A methionine sat in a loop near the N terminus of the target, a PqqD family protein from the Bacillus cereus group, with an aspartate just before it and a strand just after.

Target sequence: MIIRQNDMVSSTIHDEEVVLLDMSKEIYYGLEGATMLLWNELSDGPVDTIKILEKWKSKYDHSEEEVEHIFSQSLHELTSRDLVVIDT

Starting nanobody: QVQLQESGGGLVQPGGSLRLSCIASGRSISTYAVGWFRQVPGKERTFVSGIGRSIDTTYYVNSVKGRFTISRDRAKNTVYLQMNSLKPEDTAVYYCAANGKTESSPYWGQGTQVTVSS

Computed backbone of the complex, before any changes:
Amino acid sequence: MIIRQNDMVSSTIHDEEVVLLDMSKEIYYGLEGATMLLWNELSDGPVDTIKILEKWKSKYDHSEEEVEHIFSQSLHELTSRDLVVIDT
Amino acid sequence: QVQLQESGGGLVQPGGSLRLSCIASGRSISTYAVGWFRQVPGKERTFVSGIGRSIDTTYYVNSVKGRFTISRDRAKNTVYLQMNSLKPEDTAVYYCAANGKTESSPYWGQGTQVTVSS
Repeated sequence: MIIRQNDMVSSTIHDEEVVLLDMSKEIYYGLEGATMLLWNELSDGPVDTIKILEKWKSKYDHSEEEVEHIFSQSLHELTSRDLVVIDT
Repeated sequence: QVQLQESGGGLVQPGGSLRLSCIASGRSISTYAVGWFRQVPGKERTFVSGIGRSIDTTYYVNSVKGRFTISRDRAKNTVYLQMNSLKPEDTAVYYCAANGKTESSPYWGQGTQVTVSS
């Protein structure tokens, strides 16, 4: 599936976290860990989730099942807050 | 380093129309998210409408859907809010705000008064 950052959300990097501002809601969020990594994968525009998963499976010393689980949790966290949008 | 200037406010009767402009200077805002907000004295400023950074996805609060239209003219570094079918409850100071992809806070204009009254 194709996912992207919400166009009304901006981000600033502070040490090991990313601070997000959703202009339409005037709400700040802090991201760190895998959720921050997923957010950063989308910095240059929409990406196919298959490509992100392949990258993570090759990069991290985890089983493919663990990587898929971490990815799914991170994506759910971002989409449930409208920070990431799924294209149809 | 971005300066925003709103214009186009004024006094109008119910059912009337106004077009607000938000002109940016100092830097191009062609890739900025831009929003219109309004504030009634004694209340918090609230979001009205927005236009996204890279694709011109438009956003509206329910109370203005079908009446207001946001648009962008990248050549003029300007964002517009066309306000039709105005109601007394639309009376407020209208602010524009622009936020770049990696900026921690928006740039704000000074505001323009819109008054809808018979």

All structures and binding outcomes here were computed, and none was measured. Residues were numbered sequentially along each chain, not by an antibody scheme. Each mutant was made from, and compared with, the best design so far, called the parent.

The first mutant carried R53K in the binder's CDR2. The starting design had no reliable binding pose, so Arg53 had no assignable partners. The predicted classification was affinity-reducing. Lysine kept the positive charge while giving up the guanidinium group, but its pose was also uncertain, and no contact could explain the result.

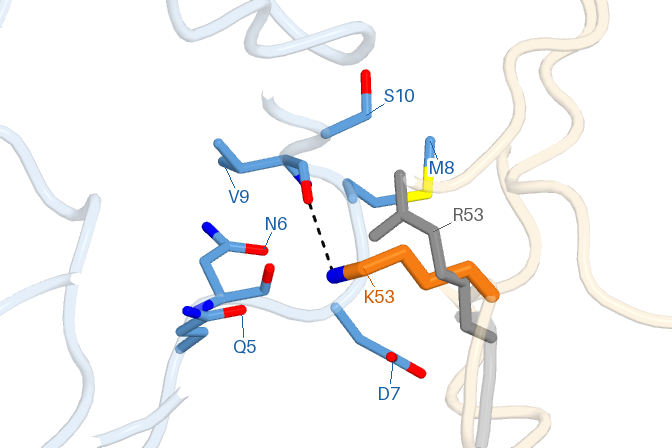
R53K is shown near target residues Gln5 to Ser10, with the old side chain gray, the new one orange and the target's residues blue. The close-ups each come from a single predicted structure, whose polar contacts are dashed; only those that persist from model to model count as bonds in the text.

G52H put a ring on the neighbouring CDR2 glycine, whose contacts were likewise unknown. The prediction suggested that it might render the binder less potent at binding than the parent. The complex remained poorly defined, leaving the cause open.

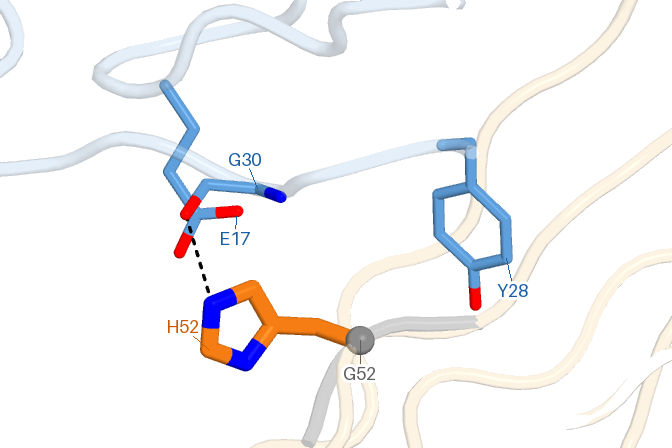
G52H is shown with target Glu17, Tyr28 and Gly30, the old binder laid onto the new pose.

The next mutant combined I55G in CDR2 with P106I in CDR3, where neither old residue had a known partner. Versus the parent, it was predicted to bind far better, and both changes were carried forward. A defined pose emerged, with Ile106 resting against target Leu21 and Met23, while Gly55 made no consistent contact. Isoleucine may have supplied a nonpolar surface for that patch, and glycine may have relaxed CDR2, but neither change was tested alone.

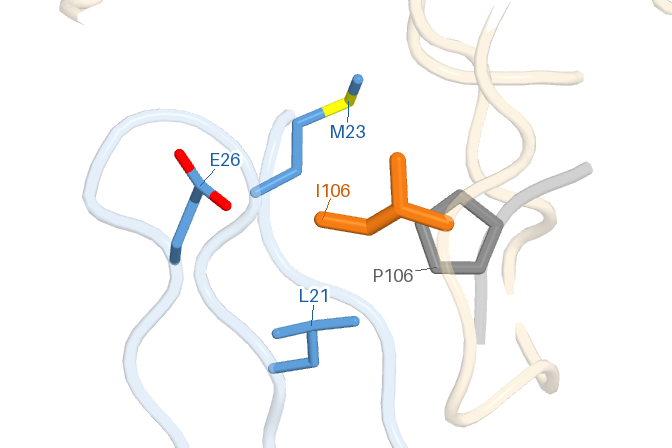
P106I is shown with target Leu21, Met23 and Glu26.

A33V enlarged a CDR1 alanine that lay against target Met8, the loop methionine. The model said this greatly weakened the interface. The binder could no longer be placed reliably, perhaps because valine's two extra methyl groups crowded a spot where alanine already met the methionine.

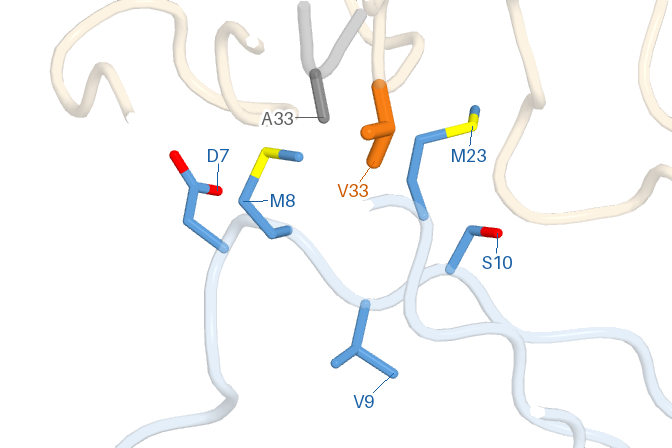
A33V is shown with target Asp7, Met8, Val9, Ser10 and Met23.

E103D shortened a CDR3 glutamate that shared a backbone hydrogen bond with target Ser10. This mutant was computed to be affinity-enhancing and became the parent. Asp103 kept the same bond, so the contacts did not explain the gain. A shorter side chain may have held the negative charge in a position that better suited the loop.

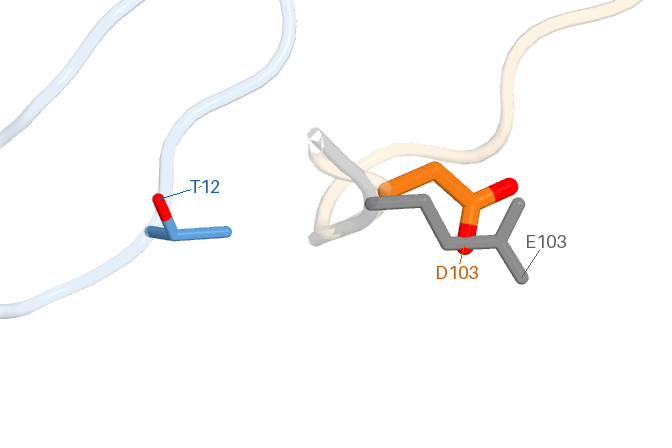
E103D is shown with target Thr12.

Y59N replaced a CDR2 tyrosine that hydrogen-bonded to target Asp7 and leaned on Met8. The change was expected to make the binder less potent at binding. Asn59 only grazed target Ser24. Binder Arg53 and Ser54 gained hydrogen bonds to target Asp7, but binder Phe47 lost its packing against Met8, as did Arg53 against Ser10. Asparagine was probably too short to do the tyrosine's jobs, and its neighbours shifted.

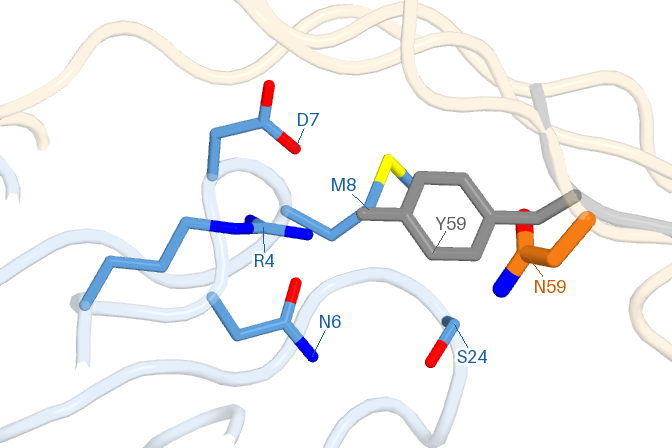
Y59N is shown with target Arg4, Asn6, Asp7, Met8 and Ser24.

G100S added a small polar side chain to a CDR3 glycine that brushed target Ser10. Compared with the parent, the mutant was predicted to bind far worse. Ser100 made the same faint contact, while binder Arg53 no longer lay against Ser10. That difference hardly accounted for so large a drop.

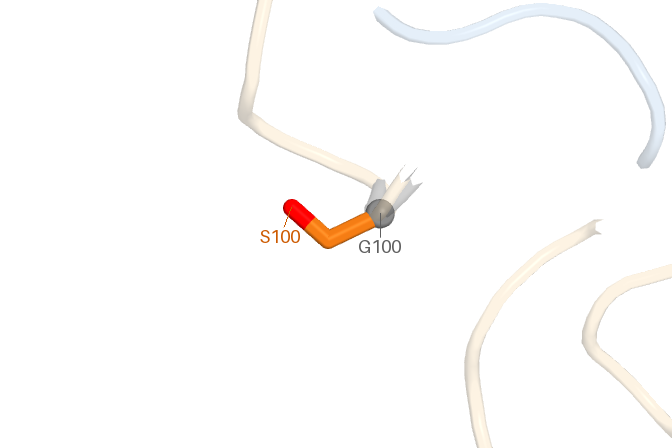
G100S is shown with no target residue close enough to be drawn.

N99L changed a CDR3 asparagine that hydrogen-bonded to target Ser10 and touched Met23. In the model it strengthened the interface, and it was kept. Leu99 gave up the hydrogen bond but nestled against target Ser10, Leu21 and Met23, while binder Arg53 lost its packing against Ser10. Covering the two nonpolar side chains was probably worth more than the polar bond, since a hydrogen bond at an interface often just replaces one to water.

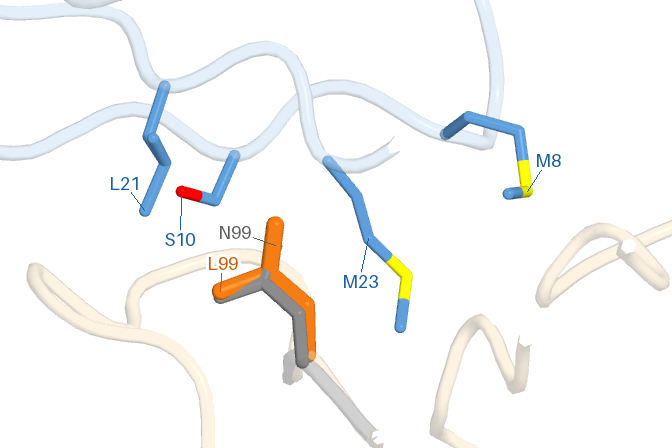
N99L is shown with target Met8, Ser10, Leu21 and Met23.

G52D and S54A came together in CDR2, where Gly52 had skimmed target Asp7 and Met8, and Ser54 had just reached Asp7. The predicted classification was strongly affinity-reducing. No dependable pose remained. A new carboxylate near target Asp7 could have been repelled, or position 52 may have needed glycine, which would also fit the earlier histidine result. The loss of the serine hydroxyl could not be ruled out as a cause.

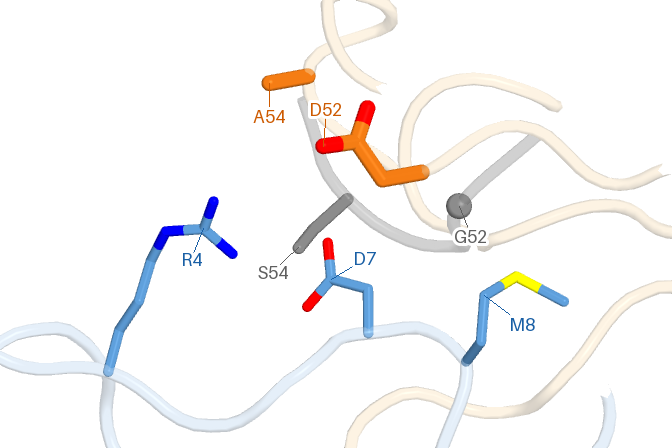
G52D and S54A are shown with target Arg4, Asp7 and Met8.

D103N exchanged acid for amide at the CDR3 aspartate that had a backbone hydrogen bond with target Ser10. By prediction, it left the binder far less potent at binding than the parent. Asn103 instead bonded backbone to backbone with target Ser11. Binder Gly100 and Lys101 took up bonds to Ser10, and Leu99 reached target Val9, but backbone bonds from binder Arg53 to target Asp7 and from binder Ser104 to target Tyr28 disappeared. Because asparagine and aspartate are nearly the same shape, the charge may have helped keep the loop aligned.

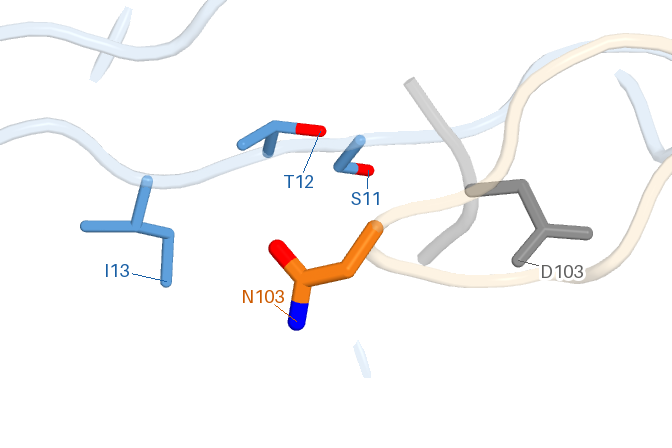
D103N is shown with target Ser11, Thr12 and Ile13.

A97W placed tryptophan at the start of CDR3, where alanine had made glancing contact with target Met23. Versus the parent, computed binding was far worse. The pose became uncertain, suggesting that there was no room for an indole ring, however well its chemistry might suit a methionine.

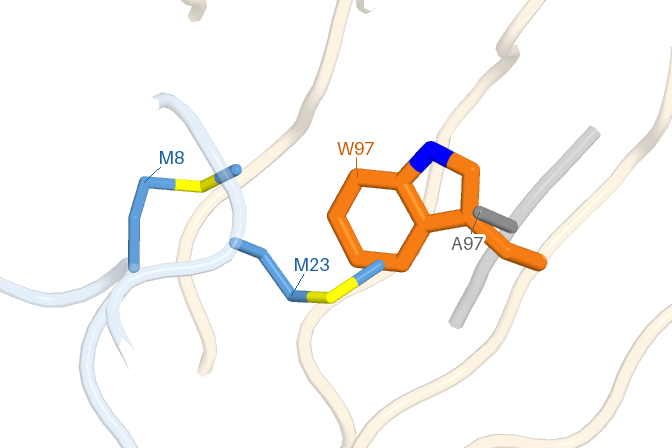
A97W is shown with target Met8 and Met23.

Y59F removed only the hydroxyl from the CDR2 tyrosine that bonded to target Asp7 and lay on Met8. The model indicated a much weaker interface. Phe59 still covered Met8, but its bond to Asp7 was gone. Binder Arg53 also lost its main-chain pairing with Asp7, though Ser54 gained a backbone bond there. Both replacements of Tyr59 lost its link to Asp7, which suggested that a hydroxyl held at the ring's full reach mattered.

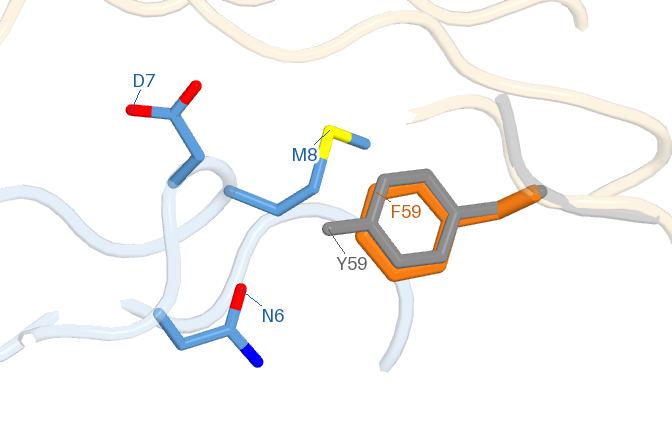
Y59F is shown with target Asn6, Asp7 and Met8.

G100H returned to the CDR3 glycine at the edge of target Ser10. This mutant was classed as affinity-neutral in the prediction, and the parent stayed. His100 touched Ser10 just as lightly. Since the larger histidine was tolerated, simple crowding was an unlikely explanation for the serine result, although the two were tested in different parents.

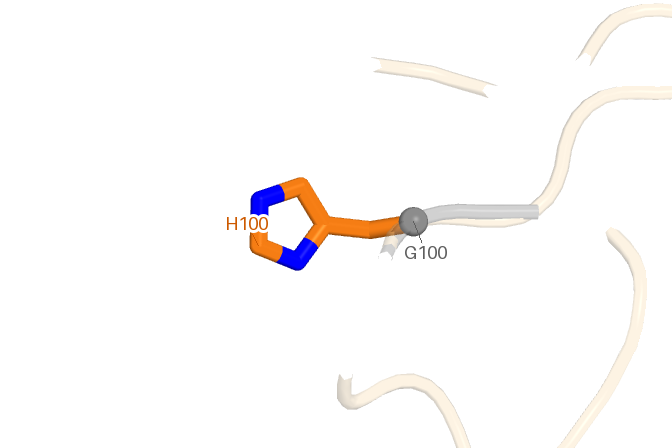
G100H is shown with no target residue near enough to be drawn.

G50L added a branched side chain to a CDR2 glycine that only just met target Met8. The change was predicted to render the binder far less potent at binding. No clear docking arrangement survived. The absence of a side chain here had probably left space for the methionine, and leucine would have competed for it.

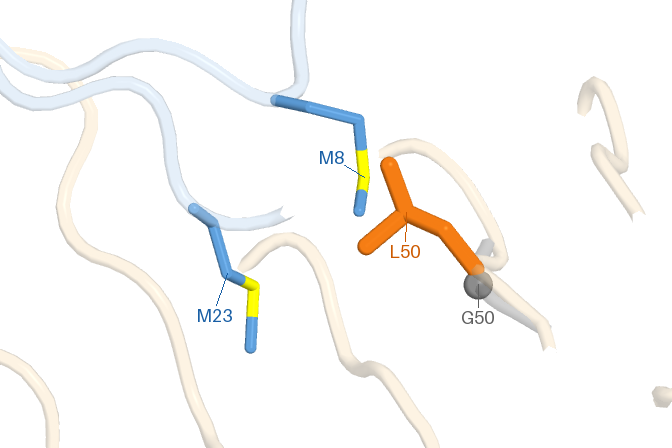
G50L is shown with target Met8 and Met23, the mutant laid onto the earlier design's pose.

I106V trimmed one carbon from the CDR3 isoleucine that, in this parent, pressed against target Met23. The mutant was expected to bind worse than the parent. Val106 scarcely reached target Leu21 and Met23, so the extra length of isoleucine seemed to be needed for close packing.

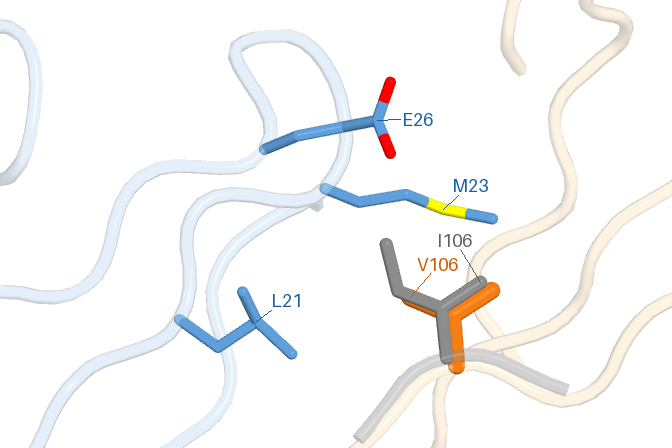
I106V is shown with target Leu21, Met23 and Glu26.

R53L replaced the CDR2 arginine that paired its backbone with that of target Asp7, lay against that residue, and hydrogen-bonded to the backbones of Asp7 and Val9. The modelled interface was greatly weakened. The binder had no trustworthy pose, plausibly because a leucine side chain cannot donate hydrogen bonds. The earlier lysine result, though from a poorly defined complex, hinted that positive charge alone was no substitute for arginine.

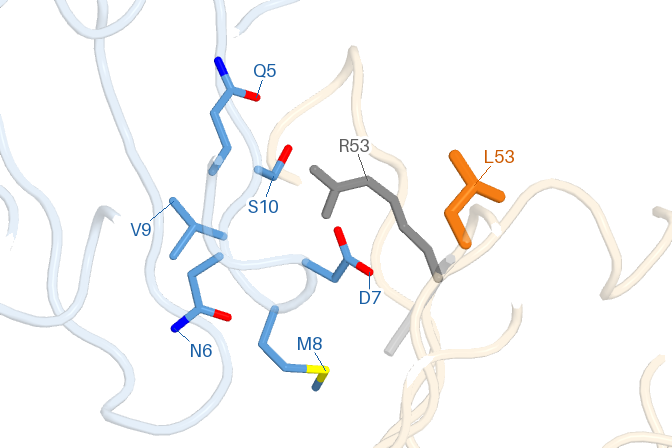
R53L is shown with target residues Gln5 to Ser10.

The best design overall carried I55G, N99L, E103D and P106I. It was predicted to bind far better than the starting nanobody, with a confidently modelled interface.

Final sequence: QVQLQESGGGLVQPGGSLRLSCIASGRSISTYAVGWFRQVPGKERTFVSGIGRSGDTTYYVNSVKGRFTISRDRAKNTVYLQMNSLKPEDTAVYYCAALGKTDSSIYWGQGTQVTVSS

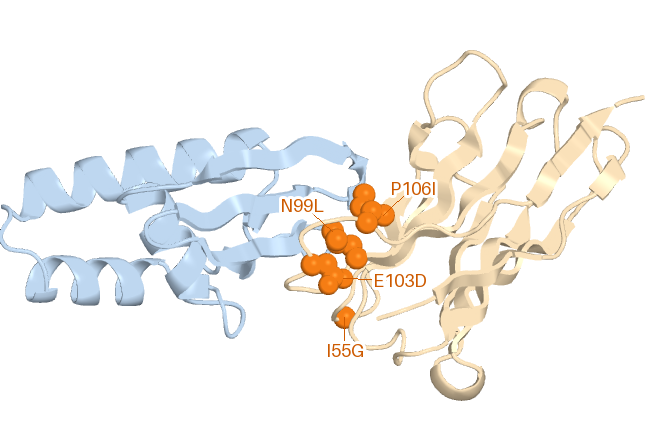
The whole final complex is shown with the target pale blue, the binder pale orange and the side chains that differ from the start as orange spheres.

Around the target's Asp7 and Met8 loop, the predictions favored precise hydrogen bonding with room for the methionine. On the binder, that meant arginine at 53 to grip the target backbone, and tyrosine at 59 to offer a hydroxyl to Asp7 and a ring to Met8. It also meant keeping Ala33, Gly50 and probably Gly52 small.

At target Leu21 and Met23, they favored aliphatic side chains of sufficient reach, leucine at binder position 99 and isoleucine at 106, beside a small Ala97. Aspartate was preferred at 103, in a stretch where binder Lys101, Asp103 and Ser104 made backbone hydrogen bonds with target Ser11, Ser10 and Tyr28, respectively. The binder's framework completed the modelled site, though it was never varied: Phe47 lay against target Met8 and Ser24, Phe37 against Met23 and Glu26, and Trp108 against Glu26, which also formed a salt bridge with binder Arg45.

The predictions disfavored added bulk at the small binder residues facing the two methionines, loss of the Tyr59 hydroxyl or the Arg53 guanidinium, serine at 100, a neutral amide at 103, and shortening of Ile106.